A binder for this site on elongation factor 1-beta from Candidatus Marsarchaeota has to satisfy two kinds of chemistry at once. A helix and its neighbouring strands and loops present leucine, isoleucine and methionine among polar and charged side chains. Covering the hydrocarbon is generally favorable, but a polar group buried along with it needs a partner to replace the water it loses.

The target sequence is: MAKGKVVVVAKIYPKDINTDRNMILQLLSLKLNGIAEIKKVEEEPIAFGLVALKLHMVLPEDTEGGTDVIENAASSIELISNVEITHVYRL

The starting binder, a nanobody of 116 residues, is: QLQLVESGGGLVQAGGSMRLSCAASGSISDYAVGWHRQAPGKQRELVAAILNGITAYDDSVKGRFTISRDNTKNTVYLQMNSLKVEDTAVYYCARTDPENYNANYWGQGTQVTVSS

Modelled complex:
């Protein structure tokens, strides 16, 4: 039986239009394994060829540090210029 | 199915160098491959990753560690230079699955011990 879970929605901004978003997604998959479950990946055009990744993730509500685990994982990836947590809600 | 086997670990003095190998039983050329490490009492952390010539490193190893790939041998390497006692850990190789973001393939690990 799953304990309480939260959904975290994050927008991941690549450094530039030439940044490989598939590499970003695979690096996040490696980083988040065992920490958060990626449930949905969307692409959101921002401007003139730059496309953000919008990730819907599920993690335990009692995760130490809350959403910081997501932000820390993304900050360690040089291909990412910015991470924005847009939504957090309970399941 | 896919098997990942790490090798090259052992005992080394601080300041020394070591090269780890991750041999895959199948293709790795289109997938990210990462090296993780887990020190006693700590969480497993990604150290380095490579996909299509693009590399990424944890800040603690930048300038000291180099990840590389030999596609003809389906092998990924981690060259570790200027080793510190803090680098002591079990090092694991992992390959991604782009069809299932939550499932990675892991090796069994190789112990690296850095003595002062």
């Amino acid at each position: 039986m799953a304990k309480g879970k939260v959904v975290v929605v994050a927008k991941i901004y690549p450094k530039d239009i030439n940044t490989d978003r598939n590499m970003i997604l695979q690096l996040l998959s490696l980083k988040l394994n065992g920490i958060a479950e990626i449930k949905k990946v969307e692409e959101e055009p921002i401007a003139f060829g730059l496309v953000a990744l919008k990730l819907h993730m599920v993690l335990p509500e009692d995760t130490e540090g809350g959403t910081d685990v997501i932000e820390n994982a993304a900050s360690s990836i040089e291909l990412i210029s910015n991470v924005e947590i847009t939504h957090v809600y309970r399941l | 199915q896919l098997q990942l086997v790490e090798s090259g670990g052992g005992l080394v003095q601080a300041g020394g160098s070591m090269r780890l190998s991750c041999a895959a039983s199948g293709s790795i050329s289109d997938y990210a491959v990462g090296w993780h490490r887990q020190a006693p009492g700590k969480q497993r952390e990604l150290v380095a990753a490579i996909l299509n010539g693009i590399t990424a490193y944890d800040d603690s190893v930048k300038g000291r560690f180099t990840i590389s790939r030999d596609n003809t041998k389906n092998t990924v390497y981690l060259q570790m230079n200027s080793l510190k006692v803090e680098d002591t850990a079990v090092y694991y190789c992992a390959r991604t699955d782009p069809e299932n973001y939550n499932a990675n393939y892991w090796g069994q690990g190789t112990q690296v011990t850095v003595s002062s």

Residues are numbered sequentially along each chain, without an antibody numbering scheme. Every structure here is computed, and every effect comes from comparing predicted interfaces rather than from measurement.

## Design 1: Ala56→Leu

With Ala56→Leu in CDR2, the binder is predicted to hold the target more tightly. Alanine has no consistent partner, whereas leucine reaches target Leu27 and Ile77. The added hydrophobic burial probably outweighs the loss of a backbone hydrogen bond from binder Tyr101 to target Ser29. The mutation is carried forward.

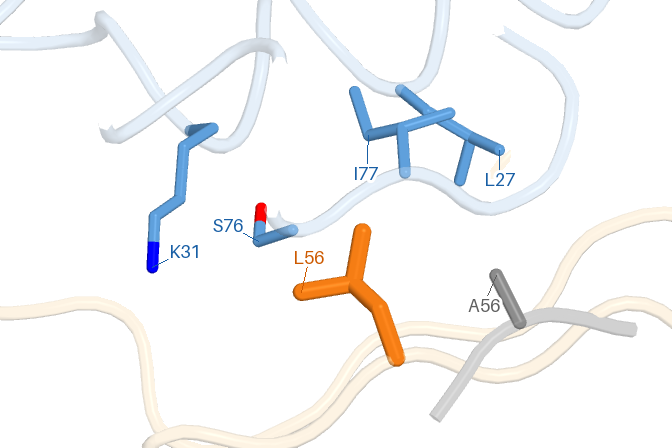
Ala56→Leu, with the old side chain in gray, the new one in orange, and target Leu27, Lys31, Ser76 and Ile77 in blue. Dashes in these pictures mark polar contacts in a single prediction; the text goes by what most predictions agree on, which may be fewer bonds.

## Design 2: Ala94→Tyr

As for Ala94→Tyr in CDR3, predicted binding ends up far worse than in the best design so far. Alanine only grazes target Leu30, and the tyrosine variant cannot be placed reliably on the target. There may be no room for a ring here. Ala94 stays.

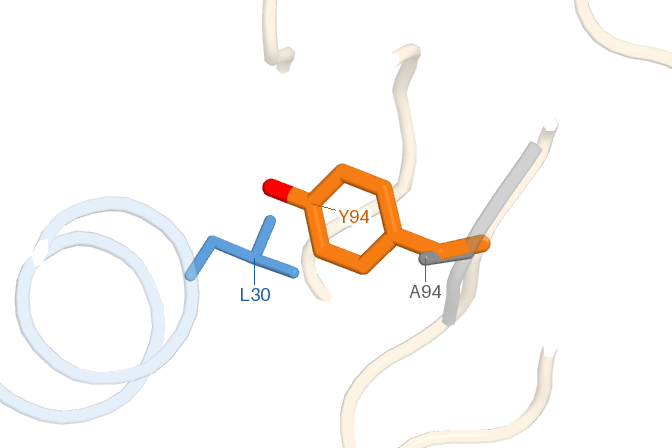
Ala94→Tyr beside target Leu30, with the variant laid onto the earlier design's pose.

## Design 3: Tyr31→Val

For the Tyr31→Val variant, computed affinity falls. Either residue at this CDR1 position only brushes target Gln26. Elsewhere the binder gains contacts with target Ser29 and Leu30, while its Asn52 leaves target Met23. This mixed exchange does not clearly explain the decline, and tyrosine is retained.

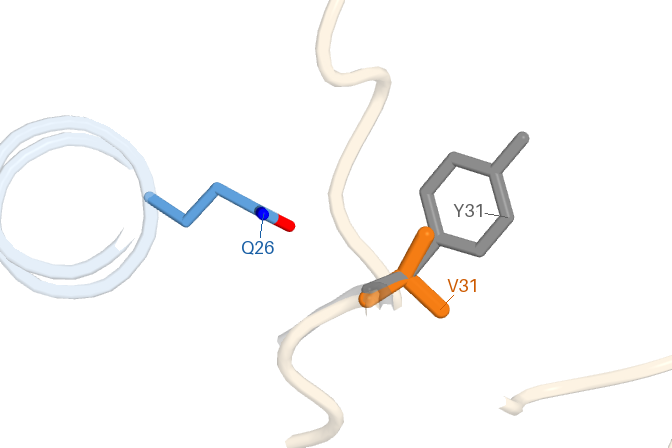
Tyr31→Val beside target Gln26.

## Design 4: Ala32→Asp

The CDR1 mutation Ala32→Asp weakens predicted binding. Alanine lies against target Gln26 and Leu30, and its backbone hydrogen-bonds to that glutamine. With aspartate the binder sits differently, and the residue meets target Ala47 instead. A larger, charged group is probably hard to accommodate in the original position, so alanine is kept.

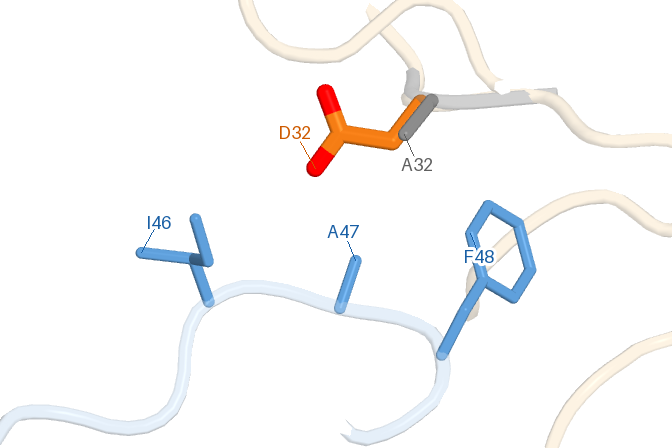
Ala32→Asp with target Ile46, Ala47 and Phe48, the old binder laid onto the new pose.

## Design 5: Val33→Phe

If Val33→Phe is made in CDR1, binding is expected to be poorer. The ring makes no more contact with target Leu30 than the marginal one valine had. Binder Tyr101 regains its backbone hydrogen bond to target Ser29, but binder Ala32 and Asn52 lose their packing against target Leu30 and Met23, respectively. The bulk may displace neighbouring residues, and the mutation is dropped.

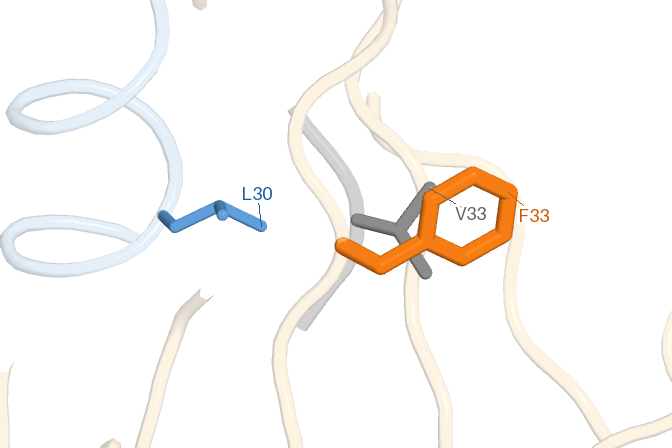
Val33→Phe beside target Leu30.

## Design 6: Asn104→Ala

With Asn104→Ala in CDR3, the modelled binder grips the target more tightly. Asparagine skims target Leu30 and Asn33, and alanine only the latter. Binder His36 now rests against target Leu30 and binder Leu56 against target Ser76, although binder Leu51 leaves target Leu27. Removing an amide that contributes little may let the surfaces settle together. This becomes the best design so far.

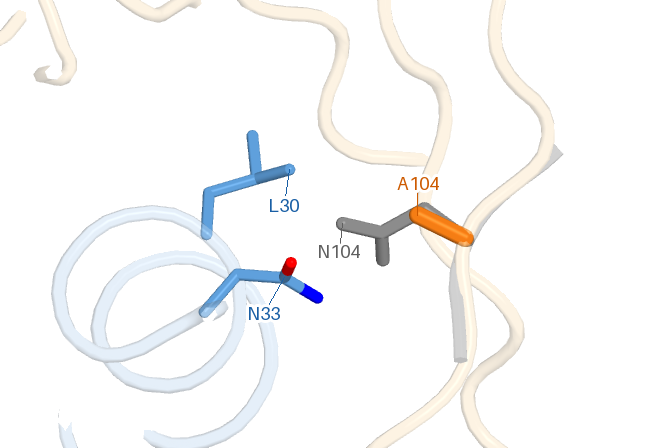
Asn104→Ala with target Leu30 and Asn33.

## Design 7: Tyr101→Gln

As for Tyr101→Gln in CDR3, the binder ends up with worse predicted binding. Tyrosine spans target Leu25, Ile38 and Val41, a hydrophobic patch joining helix and strand. Glutamine keeps only the leucine contact and adds a backbone hydrogen bond to target Ser29, apparently too little to replace the broad aromatic face. Tyrosine stays.

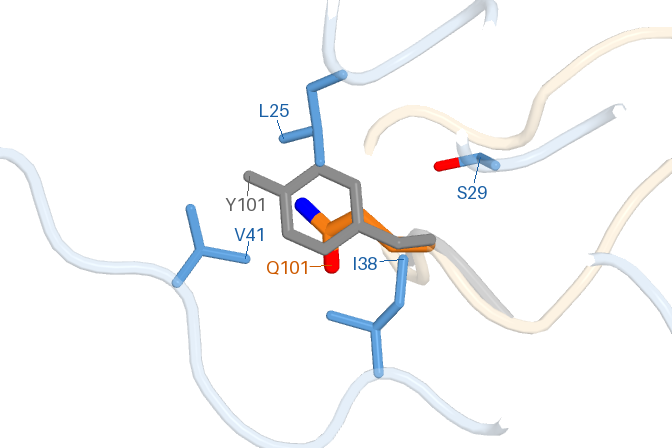
Tyr101→Gln with target Leu25, Ser29, Ile38 and Val41.

## Design 8: Asn102→Tyr

For the Asn102→Tyr variant, predicted affinity falls steeply. This CDR3 asparagine fits against target Glu37 and Ile38 and hydrogen-bonds to the backbone of the latter, a role well suited to a short amide. Tyrosine finds no stable contact, and binder Asn52 also loses target Met23. The mutation is set aside.

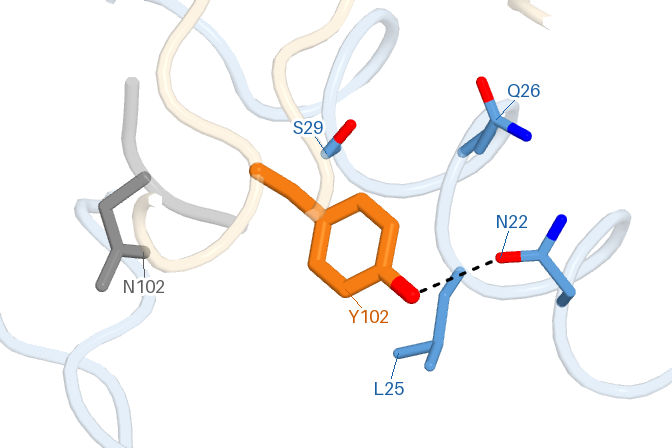
Asn102→Tyr with target Asn22, Leu25, Gln26 and Ser29, the old binder laid onto the new pose.

## Design 9: Ala32→Asn

In CDR1, Ala32→Asn greatly weakens modelled binding. Alanine's fit against target Gln26 and Leu30 gives way to a complex too uncertain to interpret. Since asparagine is neutral, charge alone cannot explain the losses at this position, and size is a likelier common cause. Alanine remains.

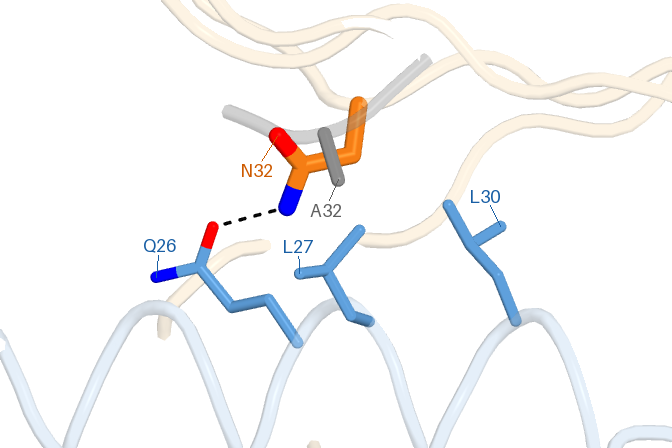
Ala32→Asn with target Gln26, Leu27 and Leu30.

## Design 10: Asn102→Phe

If Asn102→Phe is made, binding is predicted to be much poorer. Phenylalanine still touches target Ile38, but it loses target Glu37 and has no polar group to bond with the strand's backbone. Both aromatic replacements forfeit that hydrogen bond, which suggests that a compact polar fit matters more here than surface area. Asparagine is kept.

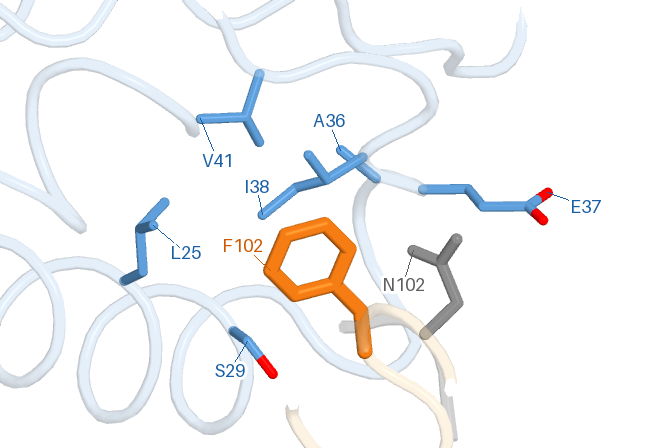
Asn102→Phe with target Leu25, Ser29, Ala36, Glu37, Ile38 and Val41.

## Design 11: Pro98→Gly

With Pro98→Gly in CDR3, the nanobody is predicted to bind about as well as the best design so far. Neither residue has a persistent target contact in this comparison, and the backbone freedom of glycine brings no evident benefit or cost. Proline is retained.

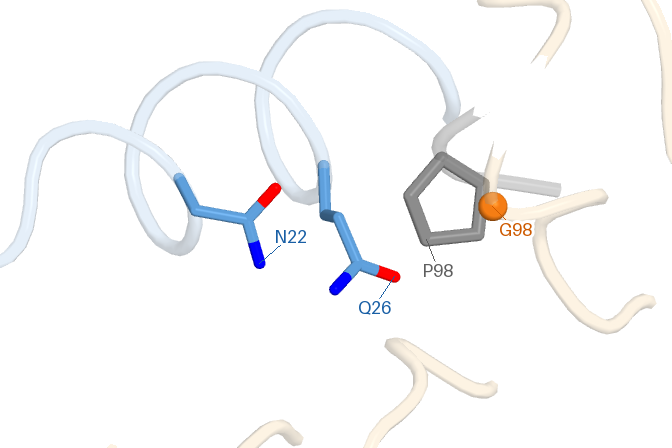
Pro98→Gly with target Asn22 and Gln26.

## Design 12: Asn52→Ile

As for Asn52→Ile in CDR2, computed binding ends up far worse. Asparagine rests against target Met23, whereas isoleucine has no lasting partner and the binder docks differently. A hydrophobic residue might seem a natural match for methionine, but its branched shape may disturb the loop. Asn52 stays.

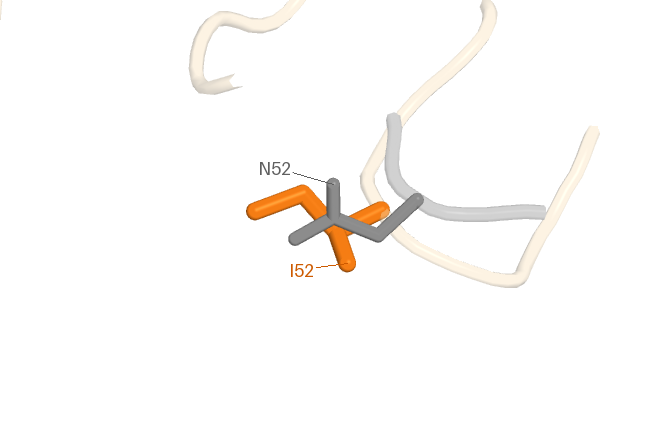
Asn52→Ile, with the old binder laid onto the new pose and no target residue near enough to draw.

## Design 13: Thr96→Ala

For the Thr96→Ala variant, predicted affinity rises. Both residues at this CDR3 position pack against target Gln26 and Leu30, but only threonine hydrogen-bonds to the glutamine. Binder Leu51 regains target Leu27, while binder Ala32 loses target Leu30. The hydroxyl's bond may not have repaid the cost of removing it from water and fitting it in. Alanine is carried forward.

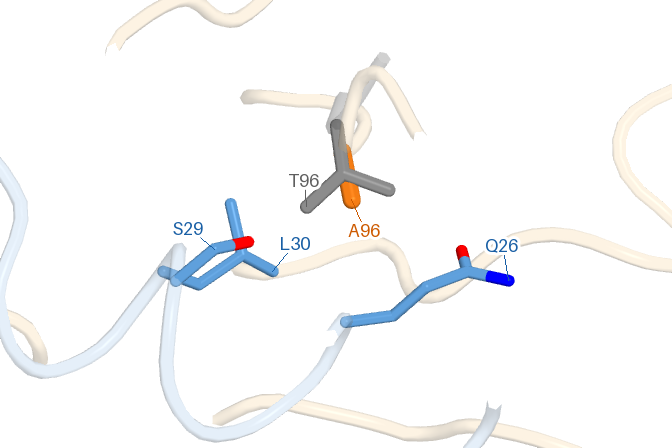
Thr96→Ala with target Gln26, Ser29 and Leu30.

## Design 14: Ala32→Val

The CDR1 mutation Ala32→Val sharply weakens predicted binding. Valine preserves alanine's packing and backbone hydrogen bond with target Gln26 and adds target Met23 and Leu27. However, binder Asp30 loses its backbone hydrogen bond to that glutamine, and binder Leu46 and Leu51 lose target Leu30 and Gln26, respectively. Even two extra methyl groups seem to wedge the surrounding interface apart, and alanine is kept.

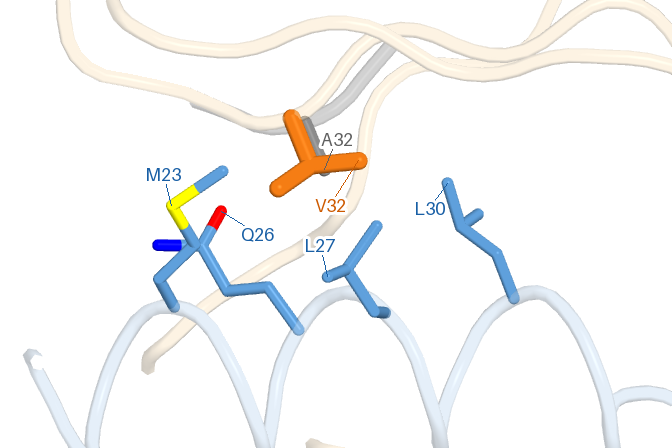
Ala32→Val with target Met23, Gln26, Leu27 and Leu30.

## Design 15: Ile54→Ala

If Ile54→Ala is made in CDR2, binding is expected to be comparable. Isoleucine touches target Met23, Glu78 and Leu79, while alanine reaches only the last. A new contact between binder Ala32 and target Leu27 may offset the loss. The mutation is not adopted.

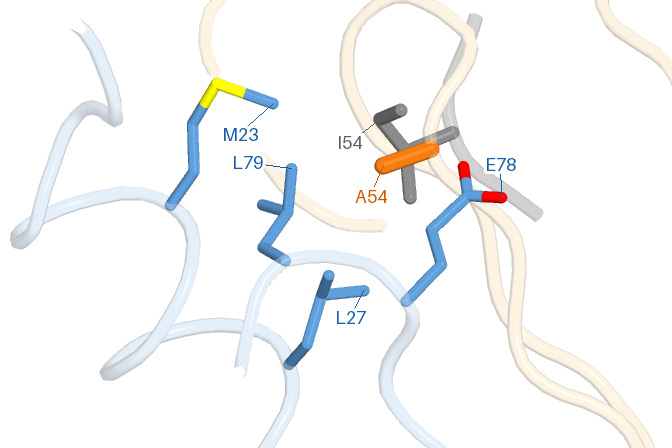
Ile54→Ala with target Met23, Leu27, Glu78 and Leu79.

## Design 16: Ile54→Val

With Ile54→Val, the binder is predicted to hold the target more tightly. Valine reaches the same target residues, Met23, Glu78 and Leu79, with one carbon fewer. The contacts do not explain the gain, though valine may fit more easily than isoleucine while keeping the reach that alanine lacks. This becomes the best design so far.

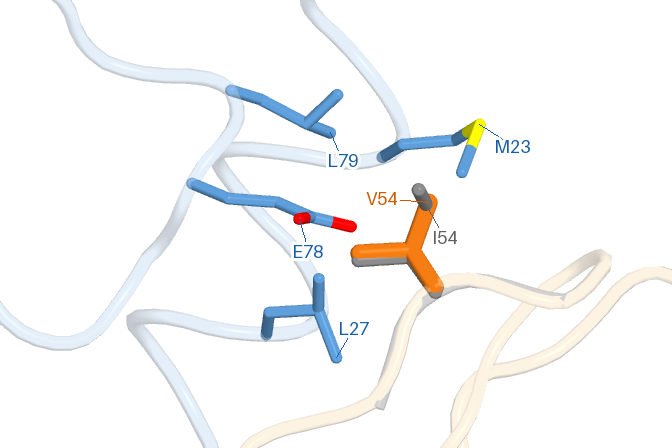
Ile54→Val with target Met23, Leu27, Glu78 and Leu79.

## Design 17: Tyr31→Gly

As for Tyr31→Gly, modelled binding ends up far worse. Glycine, like tyrosine, scarcely meets target Gln26, but that glutamine loses its hydrogen bond with the backbone of binder Asp30 and its packing with binder Pro98. Binder Tyr101 also trades target Ser29 for Ile38. Taken with the valine result, this suggests that Tyr31 supports the shape of CDR1, and it is retained.

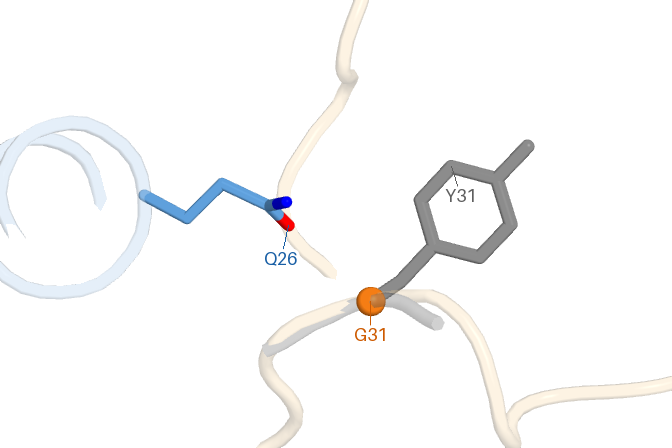
Tyr31→Gly beside target Gln26.

## What the target asks of a binder

The best design overall carries Ile54→Val/Ala56→Leu/Thr96→Ala/Asn104→Ala. Its interface is modelled with confidence, and its predicted binding is far better than that of the starting binder.

Its sequence is: QLQLVESGGGLVQAGGSMRLSCAASGSISDYAVGWHRQAPGKQRELVAAILNGVTLYDDSVKGRFTISRDNTKNTVYLQMNSLKVEDTAVYYCARADPENYNAAYWGQGTQVTVSS

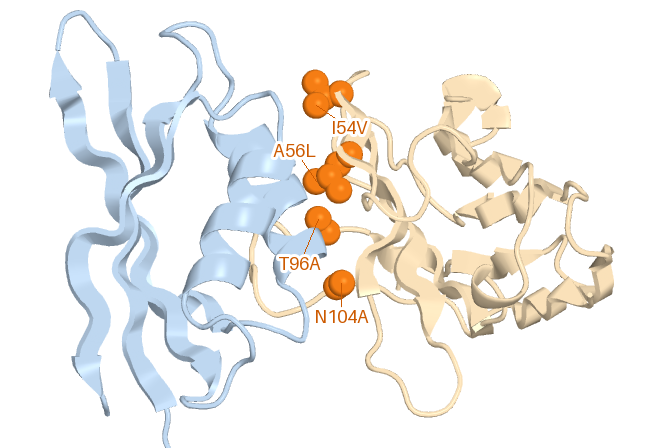
The whole final complex, with the target in pale blue, the binder in pale orange and the side chains that differ from the start as orange spheres.

The predictions favor a binder that meets the target helix around Gln26 and Leu30 with small side chains: alanine at binder positions 32 and 96, and at 104 nearby. Hydrogen bonds run from the backbones of binder Asp30 and Ala32 to target Gln26, and from binder His36 and Asn102 to the target backbone at Leu30 and Ile38. Binder Asp58 adds a salt bridge to target Lys31.

Around this centre, they favor hydrophobic cover of suitable size. Binder Leu46 and Leu51 lie along the helix, Val54 and Leu56 cover the target stretch from Ser76 to Leu79, and the ring of binder Tyr101 covers target Leu25 and Val41. They disfavor added bulk at binder positions 32, 33 and 94, aromatic rings at 102, isoleucine in place of Asn52, and loss of the tyrosine at 31 or 101.